# Designing an antibody Fv against an MPN domain-containing protein

The target is an MPN domain-containing protein from Bacilli.

Target sequence: MEKIYEIQRIKQIVQEVEERHKIRCPEDAAKVAAHFIDDDDREVFFVMCLNTKNEVVAVHRCHIGSLNSSIVHPREVFKAAILNNSASIIVAHQHPSGDVTPSKEDVEMTRRLAEAGRILGIEVLDHLVINYKAEYTSLKERGFFS

Starting Fv, numbered sequentially along each chain (H: marks heavy, L: marks light, and target residues have no prefix): VH: QVQLQQPGTDLVKPGASVKLSCKASGYTFTEFYMHWVKQRPGQGLEWIGNIDAGNDKINQNEKFKNKATLTVDKSSSTAYMHLSSLTSEDSAVYYCAIKGSGSGYWGQGTTLTVSS VL: DIVMTQSQKFMSTSVGDRVSVTCKASQNVQNSVAWYQQKPGQSPKALIYSGFMRLSGVPDRFTGSGSGTDFTLTISDVQSEDLTEYFCEQSYNTPYTFGGGTKLEIK

Predicted complex (target, then binder):
Amino acid sequence: MEKIYEIQRIKQIVQEVEERHKIRCPEDAAKVAAHFIDDDDREVFFVMCLNTKNEVVAVHRCHIGSLNSSIVHPREVFKAAILNNSASIIVAHQHPSGDVTPSKEDVEMTRRLAEAGRILGIEVLDHLVINYKAEYTSLKERGFFS
Amino acid sequence: QVQLQQPGTDLVKPGASVKLSCKASGYTFTEFYMHWVKQRPGQGLEWIGNIDAGNDKINQNEKFKNKATLTVDKSSSTAYMHLSSLTSEDSAVYYCAIKGSGSGYWGQGTTLTVSS
Amino acid sequence: DIVMTQSQKFMSTSVGDRVSVTCKASQNVQNSVAWYQQKPGQSPKALIYSGFMRLSGVPDRFTGSGSGTDFTLTISDVQSEDLTEYFCEQSYNTPYTFGGGTKLEIK
Repeated sequence: MEKIYEIQRIKQIVQEVEERHKIRCPEDAAKVAAHFIDDDDREVFFVMCLNTKNEVVAVHRCHIGSLNSSIVHPREVFKAAILNNSASIIVAHQHPSGDVTPSKEDVEMTRRLAEAGRILGIEVLDHLVINYKAEYTSLKERGFFS
Repeated sequence: QVQLQQPGTDLVKPGASVKLSCKASGYTFTEFYMHWVKQRPGQGLEWIGNIDAGNDKINQNEKFKNKATLTVDKSSSTAYMHLSSLTSEDSAVYYCAIKGSGSGYWGQGTTLTVSS
Repeated sequence: DIVMTQSQKFMSTSVGDRVSVTCKASQNVQNSVAWYQQKPGQSPKALIYSGFMRLSGVPDRFTGSGSGTDFTLTISDVQSEDLTEYFCEQSYNTPYTFGGGTKLEIK
């Protein structure tokens, strides 16, 4: 007998906050992402899902496994955004070194994600390379999206 | 830091051609589109097109398809725009730029004057 | 082509005031709008990207808002150096297009 899954319910962990974080600039987004980076120096990829008021309504920590800057696929990135009916996303990741300099692979991944977002109707507003100190490089501010 | 260097002025006669240059530094030239923008007083800003400096792919505003030809020289990190059959309507400031919607590194612009 | 319309070509304001520059797209452009400042004799300088995201080094008195077709650049506590020209631009579809510009003048 072969097995298949019937999806009956998808569970998300609810966090209660006094106010949702409103994003007005890359620094705001970097601080949100840095809050979810504990003391782990592994490469972590975050998806911040925004509503139409540009408030963060969900955060998805994509597991990367090994320290490899090129392994994140659009289907993993957009999963949380689709489930939360997000208007847009901001993505962020850290390099193992804590260096916020974008790699060539980061640029190529950003372009693929932007294309996927256009098809899905969920715009990728920016991609940040961050560290735990909330230092960052915005790939959009640096002109890497086009 | 990113810099885009353009000559300041060029004066040419009607019917001639000109090749405008944009020398890039401070970033990996082949990873970006280079955009060209025209600005005339009272006419605003017009996007002419862009060229992918890595693979030479061109997207061009149809309005400029028979006017402007975009090229790059990867070895010198320089983008070029060739304007042909010049008329007084081509008198403008021409900018090169690296664009995303959030970032714009713009050259200082070349003022082209087409006059007899 | 997507037409970006800035209906006010000139706006009068005073230092310390709050002013809003508007831009309307002829079709839905999501958040793919940037705002530029241009001083006489200079190239454009980007202020806002993705409709609302402020670039580094831009004062927080500049805010962008709107999505879809209606976009606003708001300047709170206007300073004398802000009395110059502002353009919107869409980068949703090629050809990319600019608004006609709005010049802020002292009253």

All structures and binding effects here come from computation, not measurement.

## 1. H:S103W/L:N31K

In the starting Fv, our initial reference, H:S103 in CDR-H3 rests against E141 and hydrogen-bonds to its backbone. L:N31 in CDR-L1 lies against L125 and makes a backbone hydrogen bond to E123.

Against the target, this design shows a large predicted loss in affinity and is dropped. It has no reliable pose to inspect. Both new side chains are longer and may crowd the interface, but their effects cannot be separated.

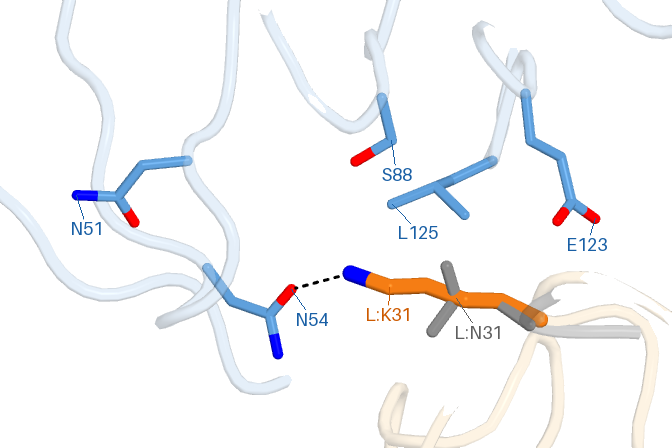
L:N31K near target N54, E123 and L125, with the old side chain gray, the new one orange and target residues blue. The close-ups each come from a single predicted structure, whose polar contacts are dashed; the discussion ignores those that don't recur across predictions.

## 2. H:S103G/L:L55F/L:S56Y

All three original residues touch E141. In CDR-L2, L:L55 packs against it, while L:S56 hydrogen-bonds to both E141 and Y136.

Per the model, these changes probably lower affinity, so the reference stays. The binding geometry is uncertain. Two aromatic rings may be hard to fit where leucine and a small hydrogen-bonding serine sat.

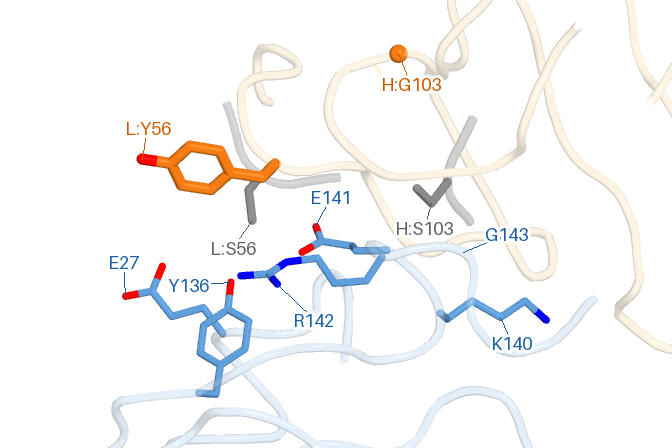
L:S56Y and H:S103G with target Y136, K140, E141 and R142.

## 3. H:E31L/H:F32K

In CDR-H1, the backbone of H:E31 hydrogen-bonds to R111, and H:F32 lies against G143 and F144.

Relative to the reference, the pair is likely very detrimental to binding and is discarded. No dependable complex emerges. Removing an acid and adding a lysine makes the loop more positive, which may sit badly near R111.

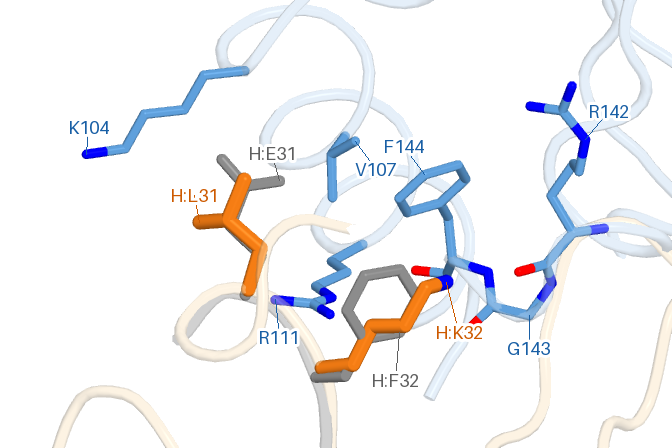
H:E31L/H:F32K laid onto the earlier design's pose, beside target R111, G143 and F144.

## 4. L:N93E

L:N93 in CDR-L3 hydrogen-bonds to R118.

With this change, the complex is predicted to form about as readily, and the reference is kept. Glutamate could in principle pair with arginine, but L:E93 makes no lasting target contact. The hydrogen bonds from L:Y92 to R118 and from H:S103 to E141 also disappear, while L:Y49 gains packing on E141. The lost bonds seem to contribute little, or to be offset.

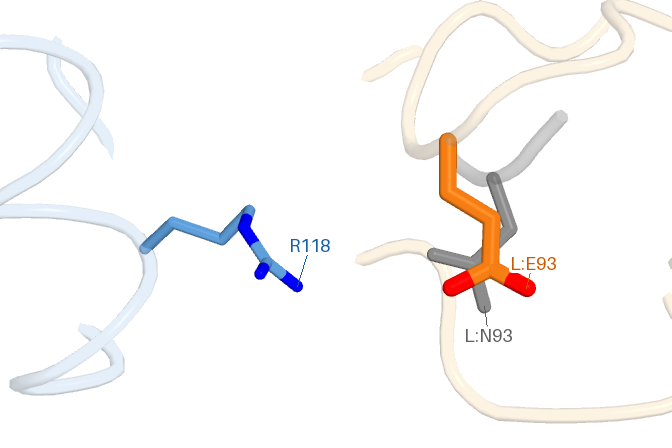
L:N93E beside target R118.

## 5. H:S103G/L:N31K

H:S103, which touches E141, loses its side chain, and lysine again replaces L:N31 beside E123 and L125.

The pair is predicted to weaken binding greatly and is not kept. The model cannot place it with confidence. A large loss now accompanies L:N31K whether H:103 grows or shrinks, which casts suspicion on the lysine despite the acidic E123 nearby, although it is not tested alone.

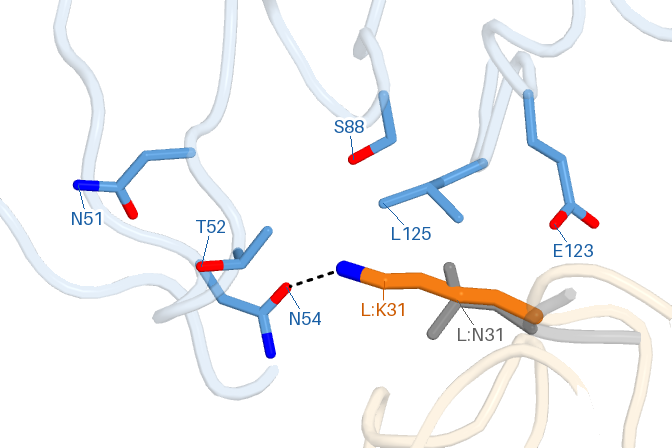
L:N31K with target N51, N54, E123 and L125.

## 6. H:F32Y/H:S103T

This design adds a hydroxyl to H:F32, which contacts G143 and F144, and a methyl group to H:S103, which contacts E141.

Binding after these changes is tentatively predicted to be reduced, and the reference stands. Without a trustworthy pose, the contacts offer no explanation. There may be little room for a longer side chain at H:32.

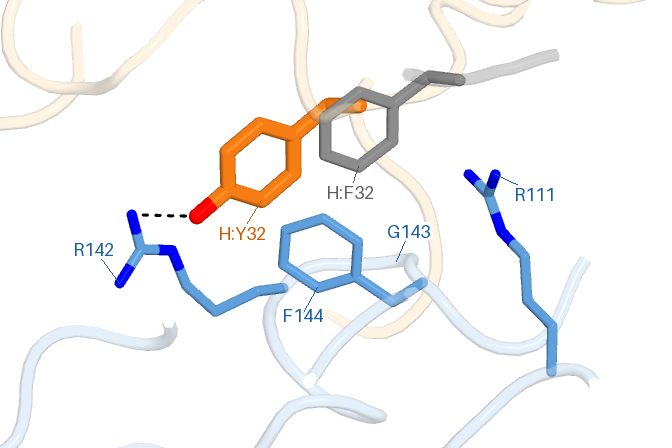
H:F32Y near target R111, G143 and F144.

## 7. H:F32T/H:S101D

H:F32 packs against G143 and F144, and H:S101 in CDR-H3 hydrogen-bonds to K140.

This design shows a computed gain in affinity and becomes the reference. H:T32 still touches F144, but H:D101 forms no persistent contact, even with K140, and H:S103 lets go of E141. Meanwhile H:E31 packs on F144, H:Y33 packs on R111, and H:H35 hydrogen-bonds to the backbone of S146. The smaller threonine may let CDR-H1 settle closer to the target's C-terminal tail, though neither change is isolated.

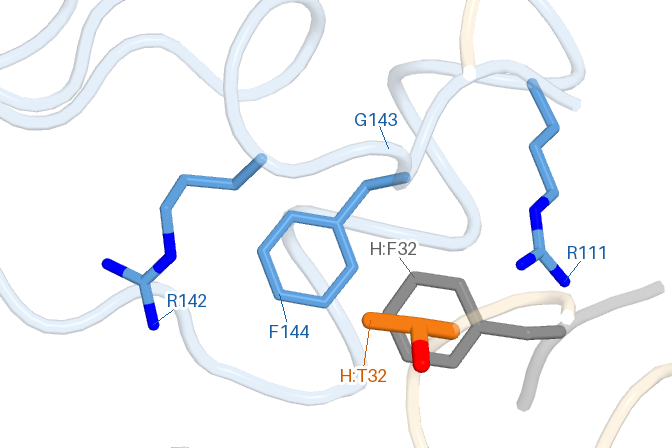
H:F32T with target R111, G143 and F144.

## 8. H:Y33G/L:R54N/L:Y92I

H:Y33 packs against R111 and S146. L:R54 shares a backbone-to-backbone hydrogen bond with R24, bringing two positive residues close. L:Y92 rests on R118 and bonds to it through its own backbone.

The model suggests these changes lower affinity, and they are not carried forward. L:N54 keeps the backbone bond without the charge conflict, but H:G33 only grazes S146 and L:I92 hardly reaches R118. H:K99 gains a backbone hydrogen bond to S146 as H:H35 loses its bond there. Losing two aromatic surfaces probably outweighs any electrostatic relief.

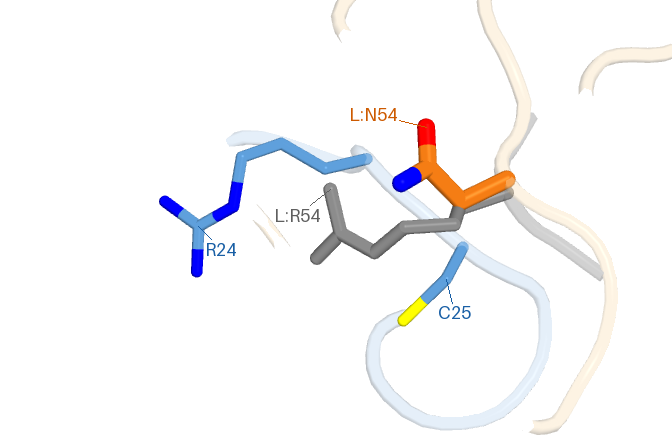
L:R54N beside target R24 and C25.

## 9. H:E31Y

In the reference, H:E31 lies against K104 and F144.

H:E31Y is likely beneficial for binding, according to the model, and this design is the new reference. The tyrosine packs against target S103, K104, V107 and F144. It also hydrogen-bonds to the backbone of K104, while its own backbone bonds to R111. The gain belongs to this one change, probably because the ring covers nonpolar surface that glutamate cannot while still offering a polar group.

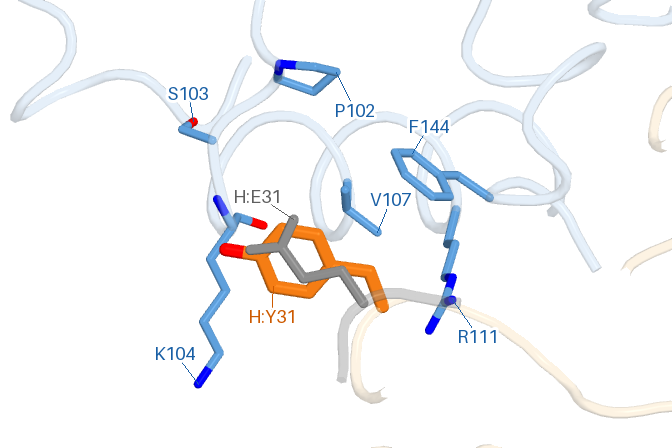
H:E31Y among target S103, K104, V107, R111 and F144.

## 10. H:G104V/L:Y49W/L:S50D

H:G104 has no stable target contact. The framework residue L:Y49 packs against P26, D126, K140 and E141, and hydrogen-bonds to D126 and S138. L:S50 touches L125 and hydrogen-bonds to its backbone and to K140.

With these changes, the complex is expected to form much less readily, so the reference holds. No convincing pose is found. Tryptophan lacks the tyrosine hydroxyl, and aspartate would bring negative charge near E123 and D126. Either could disrupt this closely fitted patch, and valine may also strain CDR-H3.

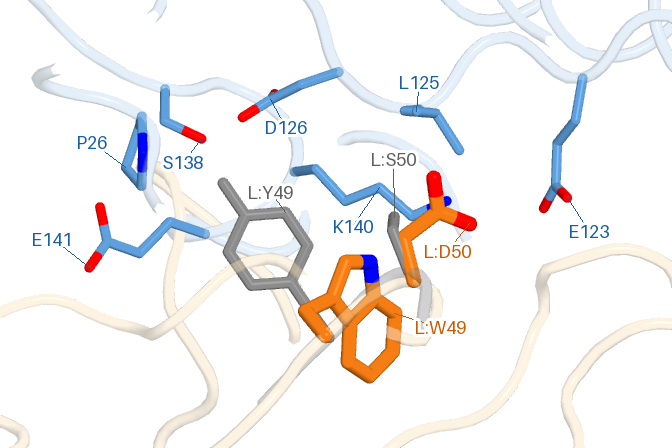
L:Y49W/L:S50D laid onto the earlier design's pose, with target E123, L125, D126, S138 and K140.

## 11. L:N31Y/L:S50Y

Both original residues lie against L125. L:N31 also bonds to E123 through its backbone, and L:S50 bonds to K140 and the L125 backbone.

The pair greatly weakens predicted binding and is set aside. The Fv adopts a different pose, with L:Y50 against V107, L139, R142 and F144, and L:Y31 just brushing K104. The original site around L125 probably cannot accommodate both rings.

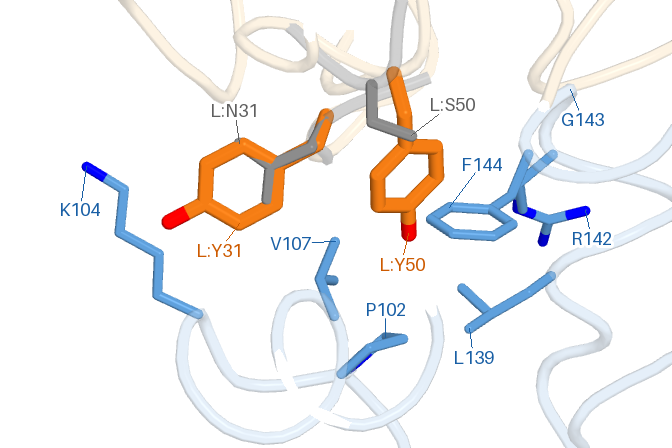
L:S50Y/L:N31Y with the old binder laid onto the new pose, near target K104, V107, L139, R142 and F144.

## 12. H:Y31V/L:S32E/L:R54L

H:Y31 covers target S103, K104, V107 and F144. L:S32 hydrogen-bonds to E123 through both side chain and backbone, and L:R54 pairs its backbone with that of R24.

Modelled binding after these changes is tentatively reduced, and the reference is unchanged. H:V31 retains K104, F144 and the R111 bond, but loses target S103, V107 and the hydrogen bond to K104. L:E32 forms a salt bridge with K140, yet presses against the like-charged E123 instead of bonding to it. L:L54 keeps its backbone bond, while packing is lost between L:S50 and L125 and between L:M53 and I90. Reduced coverage and acid repulsion could both contribute.

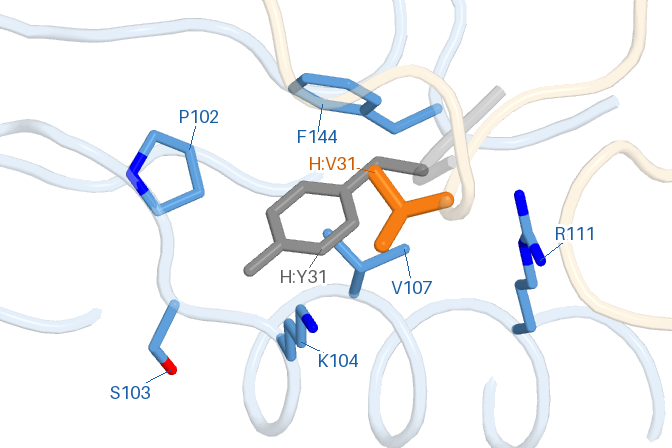
H:Y31V with target S103, K104, V107, R111 and F144.

## 13. H:Y33F/H:D101S/L:Q30Y

H:Y33 rests on R111 and S146, H:D101 has no lasting contact, and L:Q30 in CDR-L1 only skims R118, G121 and E123.

The design gives a predicted gain in affinity and takes over as the reference. H:F33 packs on R111, F144, F145 and S146, and forms a backbone-to-backbone hydrogen bond with G143. H:T32 now reaches G143, and L:Y96 packs on S146 and bonds to its backbone in place of H:H35. The restored H:S101 has no firm contact, and L:Y30 only brushes G121 and E123. Losing the hydroxyl at H:33 may let the ring nestle into the tail, but no design tests this alone.

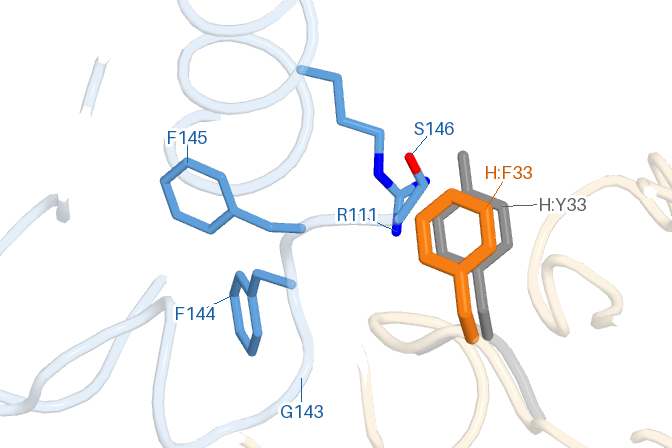
H:Y33F with target R111, G143, F144, F145 and S146.

## 14. H:G102S/H:S103T

Neither of these CDR-H3 residues makes a sustained target contact in the reference.

Per the model, the changes probably leave affinity about the same, and they are not adopted. The new residues also stay clear of the target, though L:Y92 loses its packing on R118. This part of the loop seems to tolerate modest additions.

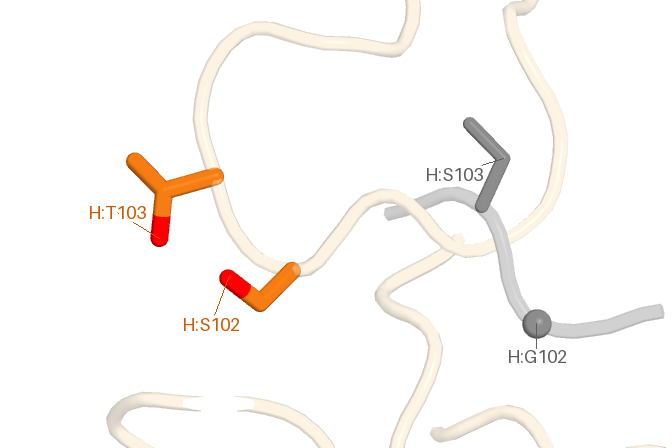
H:S103T/H:G102S with the old binder laid onto the new pose, and no target residue close enough to be drawn.

## The resulting Fv

Design 13 is the best overall, with a confidently modelled interface and far better predicted binding than the start. It carries H:E31Y/H:F32T/H:Y33F/L:Q30Y, with H:101 back to serine.

Final sequence: VH: QVQLQQPGTDLVKPGASVKLSCKASGYTFTYTFMHWVKQRPGQGLEWIGNIDAGNDKINQNEKFKNKATLTVDKSSSTAYMHLSSLTSEDSAVYYCAIKGSGSGYWGQGTTLTVSS VL: DIVMTQSQKFMSTSVGDRVSVTCKASQNVYNSVAWYQQKPGQSPKALIYSGFMRLSGVPDRFTGSGSGTDFTLTISDVQSEDLTEYFCEQSYNTPYTFGGGTKLEIK

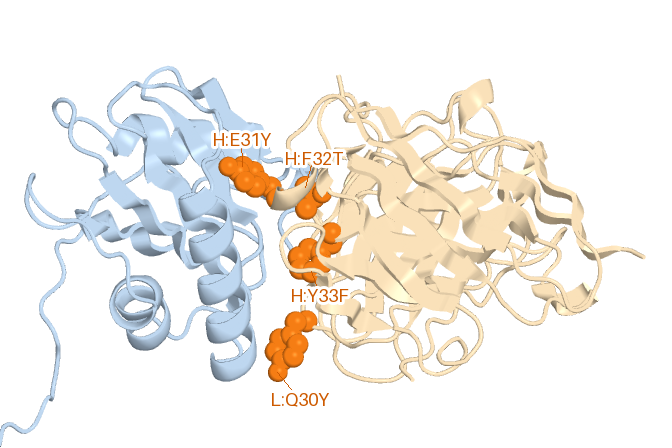
The whole final complex, with the target pale blue, the binder pale orange and side chains that differ from the start as orange spheres.

## What the target wants

The predictions favor a CDR-H1 fitted against V107, R111 and the G143–S146 tail. That means tyrosine at H:31, the only gain traced to a single change, together with a small threonine at H:32 and phenylalanine at H:33. H:D52 adds a salt bridge to R111.

On the light chain, they favor keeping the original contacts. L:Y49 supplies a ring and a hydroxyl at D126. Small, neutral polar residues at L:31, L:32, L:50 and L:56 suit the hydrogen bonds around E123, L125, K140 and E141. Hydrophobic L:F52 and L:M53 cover I23 and its surroundings, while L:Y92 rests on R118. L:54 bonds through its backbone with every side chain tried.

The predictions discourage bulk or charge at those small light-chain positions, lysine or tyrosine at H:32, and stripping the rings from H:31 or H:33, although this evidence comes from combined changes. Adding an acid near a basic target residue does not guarantee a useful salt bridge, and small changes at H:102 and H:103 offer no predicted gain.